The target is a pentatricopeptide repeat-containing protein from Fagus sylvatica.

Target sequence: MIDSGCYPDLFVCDVYVKTSLLCLYANCGYLGHAHKVFDEIPEKNVVSWTAIISGYIGVGQYREAIDMFRMLVEMGLRPDGFTIVRVLFACTQLGD

Starting minibinder sequence: MDIIELAIETASEIIRNSGDKEIKKDAHFIVEVYIERAYEDGDKEEAERAYEIVRREAEEGLKN

Predicted structure:
Amino acid sequence: MIDSGCYPDLFVCDVYVKTSLLCLYANCGYLGHAHKVFDEIPEKNVVSWTAIISGYIGVGQYREAIDMFRMLVEMGLRPDGFTIVRVLFACTQLGD
Amino acid sequence: MDIIELAIETASEIIRNSGDKEIKKDAHFIVEVYIERAYEDGDKEEAERAYEIVRREAEEGLKN
């Protein structure tokens, strides 16, 4: 199904679908797929960065999550409080 | 006690007590991002409290 009735703006629908796929793959622990989808999102935002960071944390790849967080900040994006708490959790796991 | 304050106190302990320099740098960076975000959001009290927690933990680490 390449088009399930999402016609109002193909660009907006494409970004929405990719962001949804990213969240799905990340929540299921399929980080290779999640990262490929993430790379394909043309204009990444806090939602897409949060999803990939959460995915790395969910499979215990804490160093990678912290590195992604640094890149989010370097891009000039503003992480939300839940992202900050999750990345601090990653630090506690590495220091353990 | 909210979850963010607990996280800041935990990060401050990591900064003071960890033997791993990279983890210390990571924790310090993340706390500074939080403080900056709090100032930008107008939560000056929150930002100042977070800063004071970090400062006190660093000073106690020096005494020890």

All structures and binding effects described here are predicted by computation, and none has been measured.

The first round mutates the binder from F to A at position 29 and Y to N at position 34, and predicted affinity falls. In the starting design, these second-helix residues cover nonpolar surface: F29 lies against target F69, R70 and V73, and Y34 against target I84. The variant cannot be placed reliably, perhaps because losing both rings leaves too little to bury.

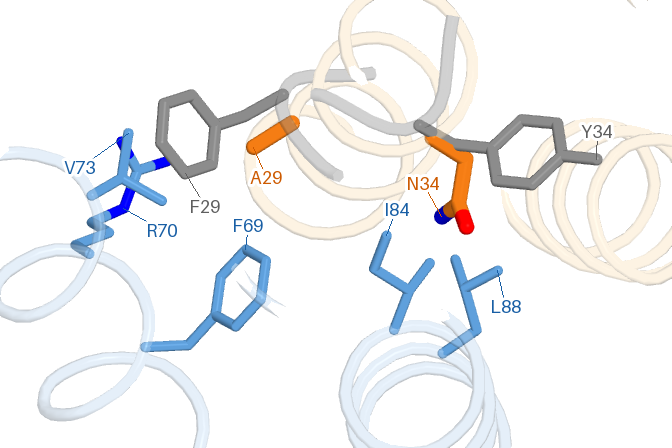
F to A at position 29 and Y to N at position 34, overlaid on the starting pose, with old side chains gray, new ones orange and target F69, R70, V73 and I84 blue. Only one of the repeated predictions is pictured each time, with dashes for its possible hydrogen bonds; the description keeps to bonds found in a majority of the models.

R to Q at position 37 is predicted to improve binding and gives a new lead. The arginine donates a hydrogen bond to the backbone of target P79 but brings its positive charge close to target R78. Glutamine keeps the bond and rests against R78, so relief of repulsion probably explains the gain, even though binder E40 loses its salt bridge to R78.

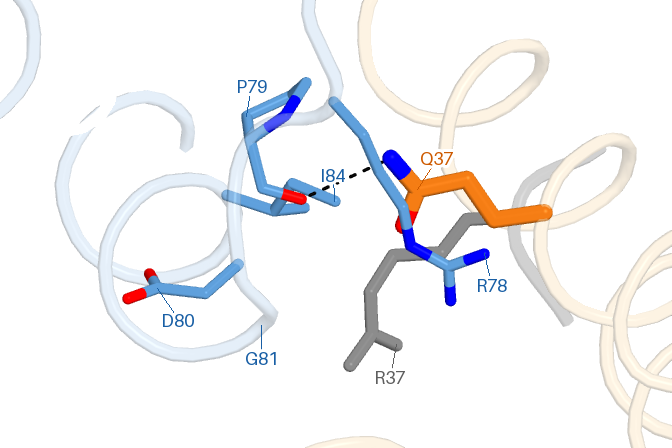
R to Q at position 37, beside target R78 and P79.

A to S at position 7 and Y to A at position 34 together outperform the current lead in silico, and both are kept. A7, in the first helix, contacts target V85, whereas serine only grazes I84, V85 and L88. A34 still reaches target I84, so the ring appears dispensable, and binder E40 regains its salt bridge. Neither mutation can be credited alone.

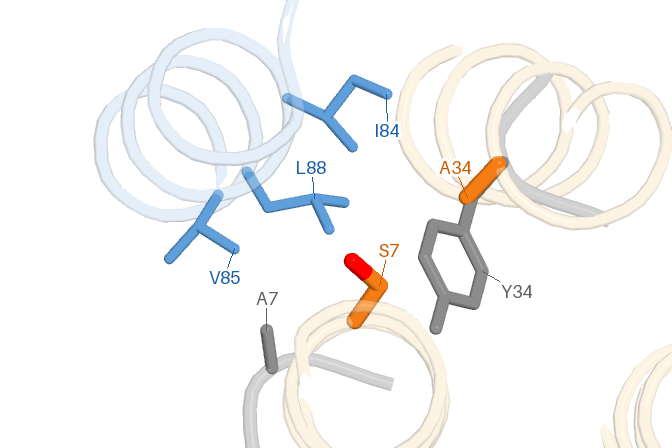
A to S at position 7 and Y to A at position 34, near target I84, V85 and L88.

With I to L at position 3, predicted affinity rises, and leucine is carried forward. Both isomers sit against target G81 and F82, so the contacts do not explain the difference.

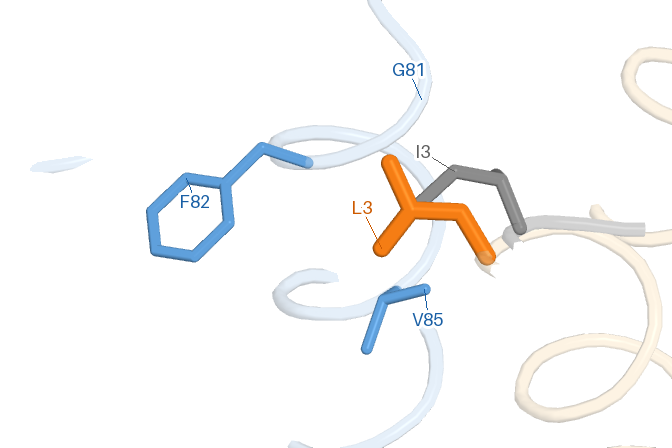
I to L at position 3, near target G81 and F82.

Combining I to M at position 23 with F to V at position 29 is predicted to impair binding severely. In the current lead, I23 meets target C91 and L94, while F29 covers the patch around target F69. No dependable complex emerges; the more flexible methionine, the smaller valine or both may loosen the second helix's fit.

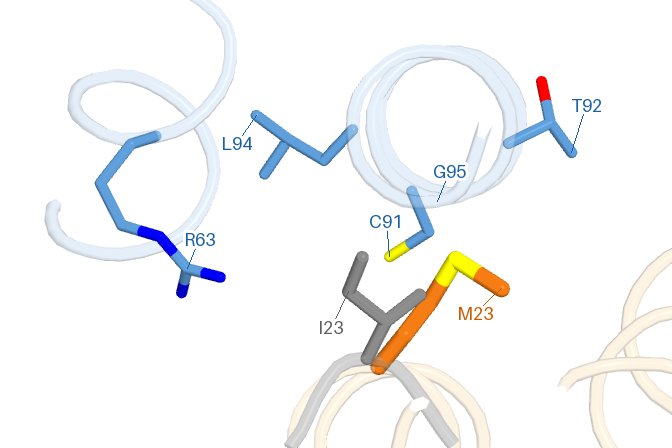
I to M at position 23, near target C91 and L94.

The next round makes S to A at position 7, D to P at position 26 and D to N at position 41, and predicted affinity falls steeply. The variant's placement is uncertain, but it lacks the charges that pair binder D26 with target R63 and R70, and binder D41 with target R78. Proline may also distort the second helix, whereas S7 has little contact to lose.

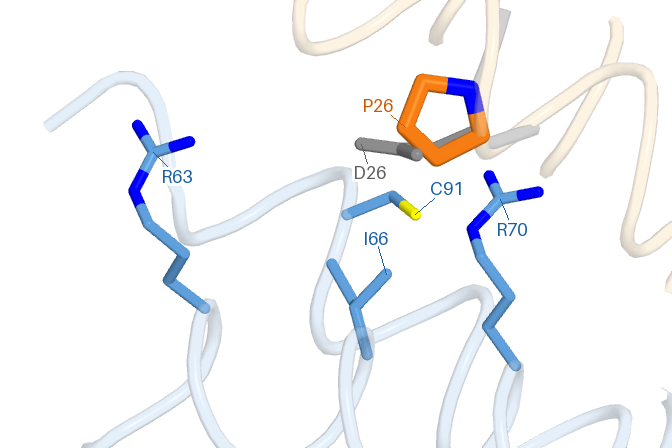
D to P at position 26, near target R63, I66 and R70.

I to Y at position 23 with F to W at position 29 leaves the design far less likely to bind, by the model. Both mutations enlarge side chains already resting on the target, at C91 and L94 and around F69 respectively. Crowding is plausible, though there is no reliable structure to confirm it.

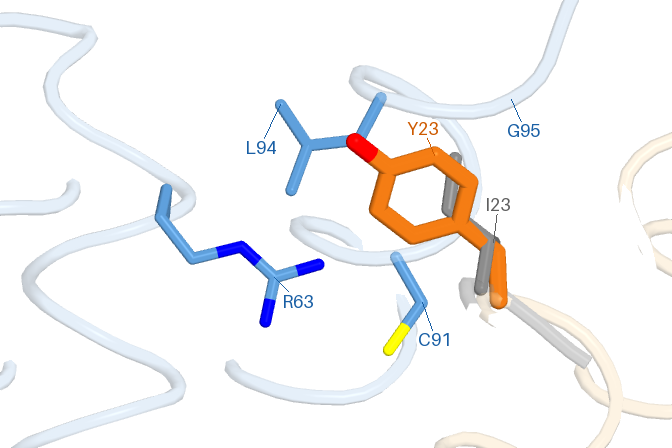
I to Y at position 23, near target C91 and L94.

I to V at position 8 with I to F at position 15 is expected to enhance affinity, and the pair joins the lead. Neither first-helix position touches the target consistently, before or after, and binder A11 and I14 lose contact with target L88. Any benefit is presumably indirect, perhaps through the binder's own packing.

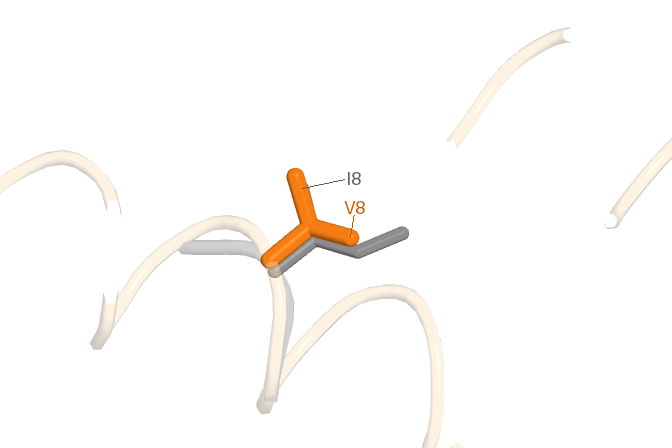
I to V at position 8, with no target residue close enough to draw.

A variant with I to Y at position 23, Q to L at position 37 and E to A at position 40 greatly underperforms in silico. It has no well-defined bound position. Leucine cannot supply a side-chain hydrogen bond to target P79, alanine cannot pair with target R78, and tyrosine may again be too bulky beside target C91.

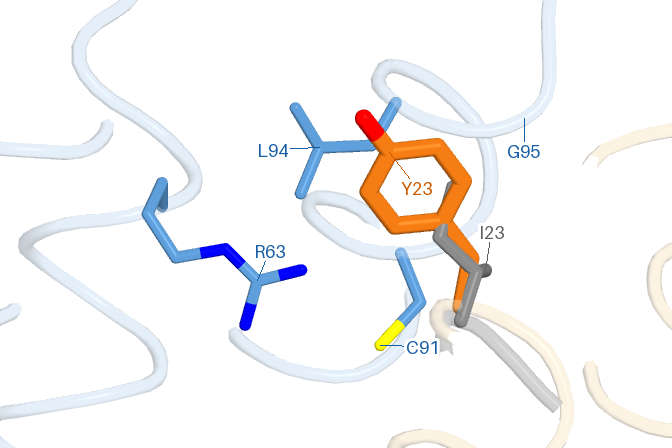
I to Y at position 23, with target R63, C91, L94 and G95.

L to G at position 3 leaves predicted affinity about the same, and leucine stays. Its contact with target G81 gives way to a glancing approach to V85, suggesting that this end of the helix contributes little in the current lead.

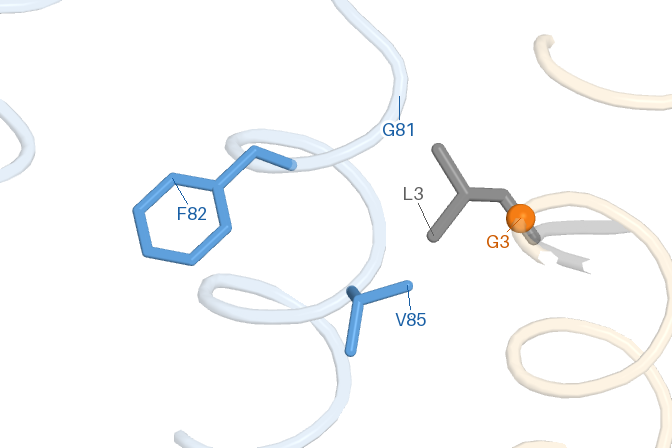
L to G at position 3, near target G81 and V85.

Together, S to A at position 7, I to V at position 14 and S to A at position 18 are predicted to improve binding, and all are adopted. V14 preserves the contacts with target C91 and T92, while position 7 and loop position 18 still only skim the target. Binder A27 now reaches C91, possibly because smaller side chains allow a closer approach, although no single mutation is isolated.

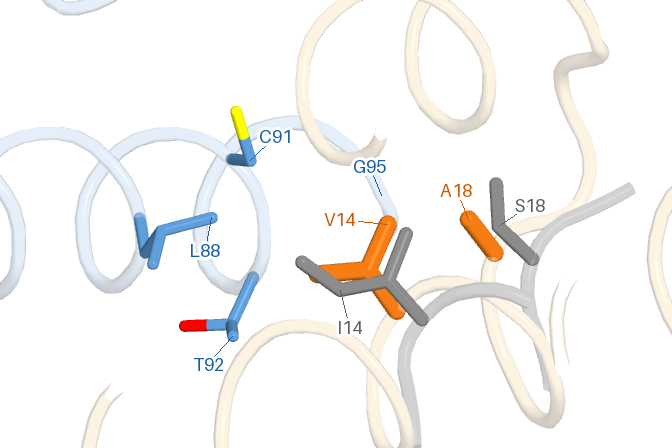
I to V at position 14 and S to A at position 18, near target C91, T92 and G95.

E to D at position 40 performs much like the current lead in silico and is not retained. The shorter acid loses the salt bridge to target R78, which may matter little because binder D41 also pairs with that arginine.

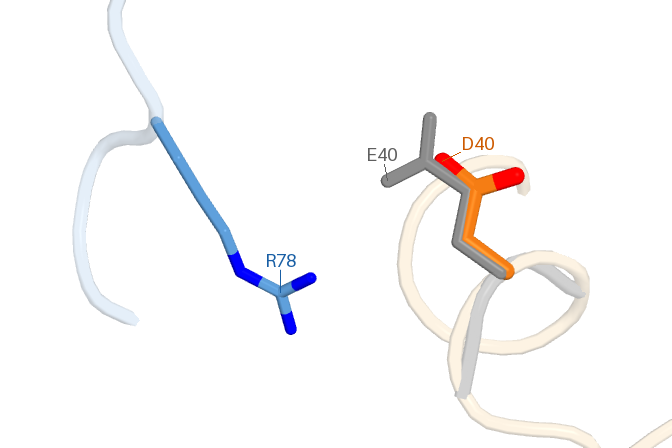
E to D at position 40, near target R78.

Predicted affinity holds steady with V to I at position 33, so valine remains. Isoleucine keeps contact with target V73 and P79 but loses F69, and its extra carbon brings no evident advantage on this nonpolar patch.

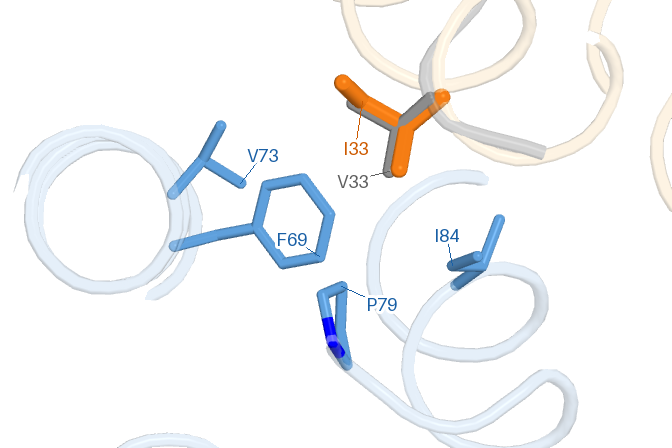
V to I at position 33, near target F69, V73 and P79.

V to F at position 14 with A to D at position 18 is expected to reduce affinity sharply. F14 still meets target C91 and T92, while D18 loses the faint contact with target G95. Binder V31 gains target L88 and binder V33 loses target P79, hinting that the ring shifts the binder, though the new charge could also contribute.

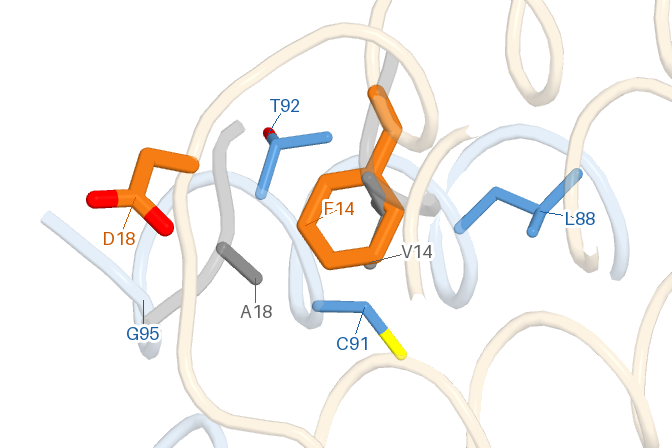
V to F at position 14 and A to D at position 18, near target C91, T92 and G95.

Alone, F to W at position 29 has little predicted effect, and the lead is unchanged. Tryptophan covers the same target residues, F69, R70 and V73. Binder I30 and V33 lose some packing as E13 and A18 gain some. This tolerance points to Y23 as the likelier problem in the earlier pairing, although the lead has since changed.

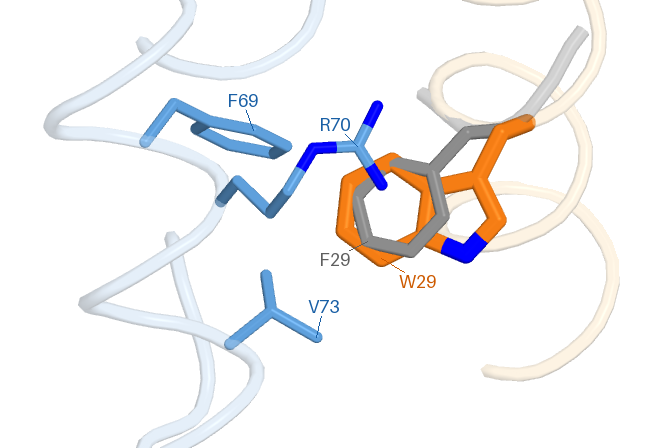
F to W at position 29, against target F69, R70 and V73.

A to L at position 27 makes the design much less likely to bind, by the model. Leucine still touches target C91, but binder I23 loses that residue and binder I30 loses target I84, which binder L3 now reaches. The larger side chain probably wedges the second helix away from the surface.

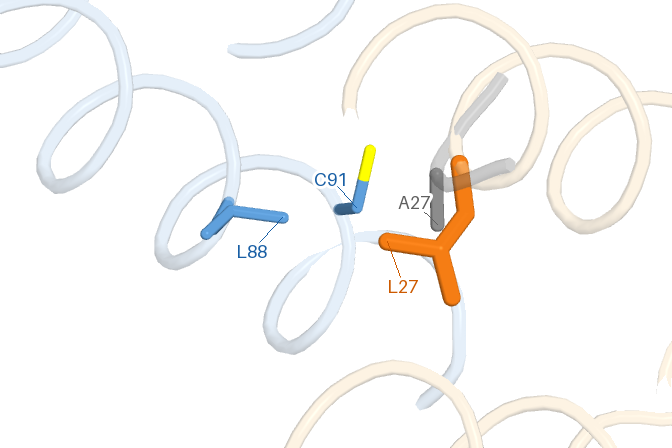
A to L at position 27, near target L88 and C91.

E to Y at position 13 is about neutral in silico and is set aside. The ring lies against target T92, which glutamate only brushes, but added contact at this edge brings no predicted benefit.

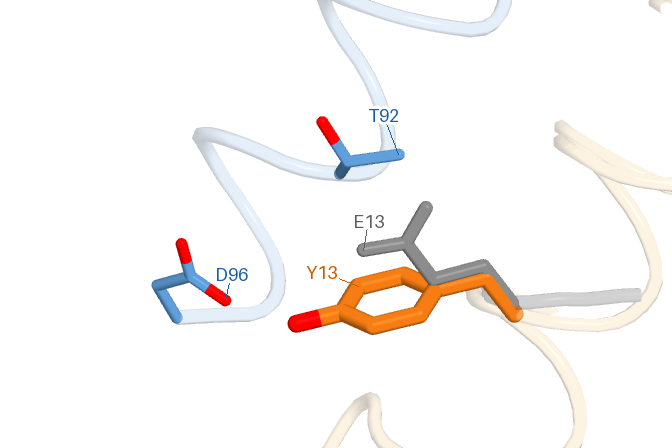
E to Y at position 13, near target T92 and D96.

With E to K at position 40, expected affinity is essentially unchanged, and glutamate stays. Lysine gives up the salt bridge to target R78 and makes no stable contact. Tolerance of even a reversed charge suggests that A40 is not the main fault in the earlier triple mutant.

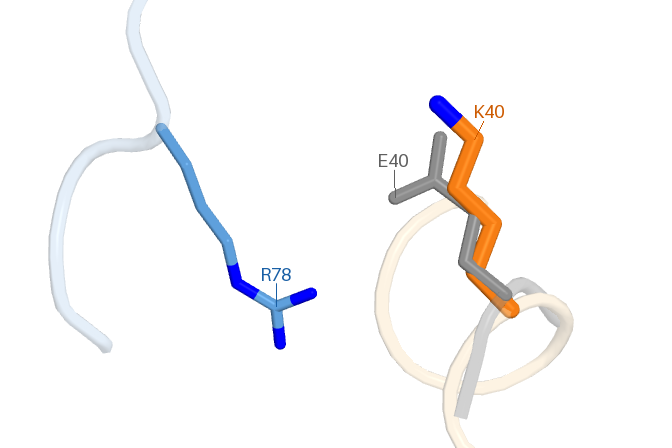
E to K at position 40, near target R78.

Q to N at position 37 roughly matches the current lead in predicted affinity and does not replace it. The shorter amide keeps the packing against target R78 and the hydrogen bond to the P79 backbone, and adds a hydrogen bond to R78. Either neutral amide seems to suit this site.

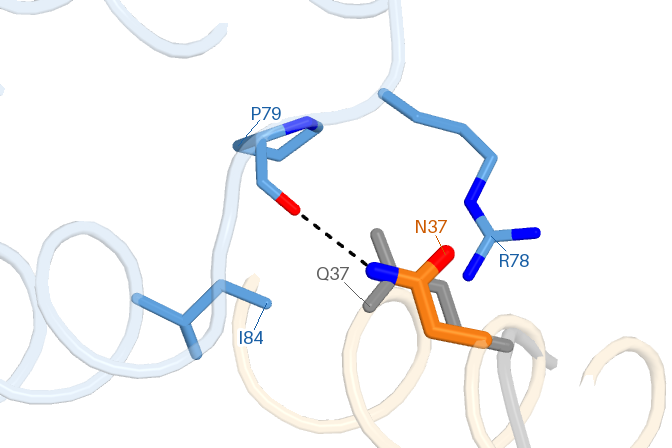
Q to N at position 37, beside target R78 and P79.

The best design overall is the lead from the eleventh round, which far outperforms the start in silico and has a confidently predicted interface. It differs from the start in carrying L3, V8, V14, F15, A18, A34 and Q37.

Final sequence: MDLIELAVETASEVFRNAGDKEIKKDAHFIVEVAIEQAYEDGDKEEAERAYEIVRREAEEGLKN

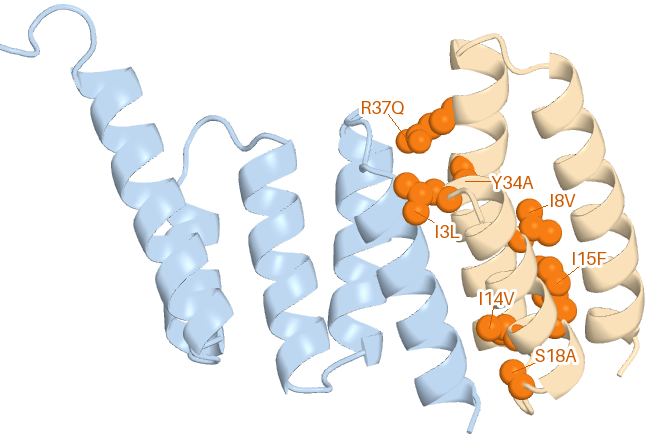
The final complex, with the target pale blue, the binder pale orange and side chains that differ from the start as orange spheres.

The predictions favor a binder that lays closely fitting nonpolar side chains across this target. On the binder's second helix, an aromatic residue at 29 and aliphatic residues at 30 and 33 cover the surface around target F69, V73 and L88, and alanine suffices at 34, against target I84. Around target C91, the preferred binder residues are modest in size: V14, I23 and A27. Binder L6 and T10 add contacts with target V85 and L88, although these positions, like 30, are never varied.

Among polar groups, the predictions favor a neutral amide at binder position 37, able to bond to the backbone of target P79. Binder D26 and D41 pair with target arginines and are reasonable to keep, though neither is tested alone, while positions 3, 13 and 40 allow some latitude. The changes to avoid are a positive charge at 37 and added bulk at 27 and, on the weaker evidence of combined mutations, aromatic rings at 14 or 23, a small side chain at 29 and proline at 26.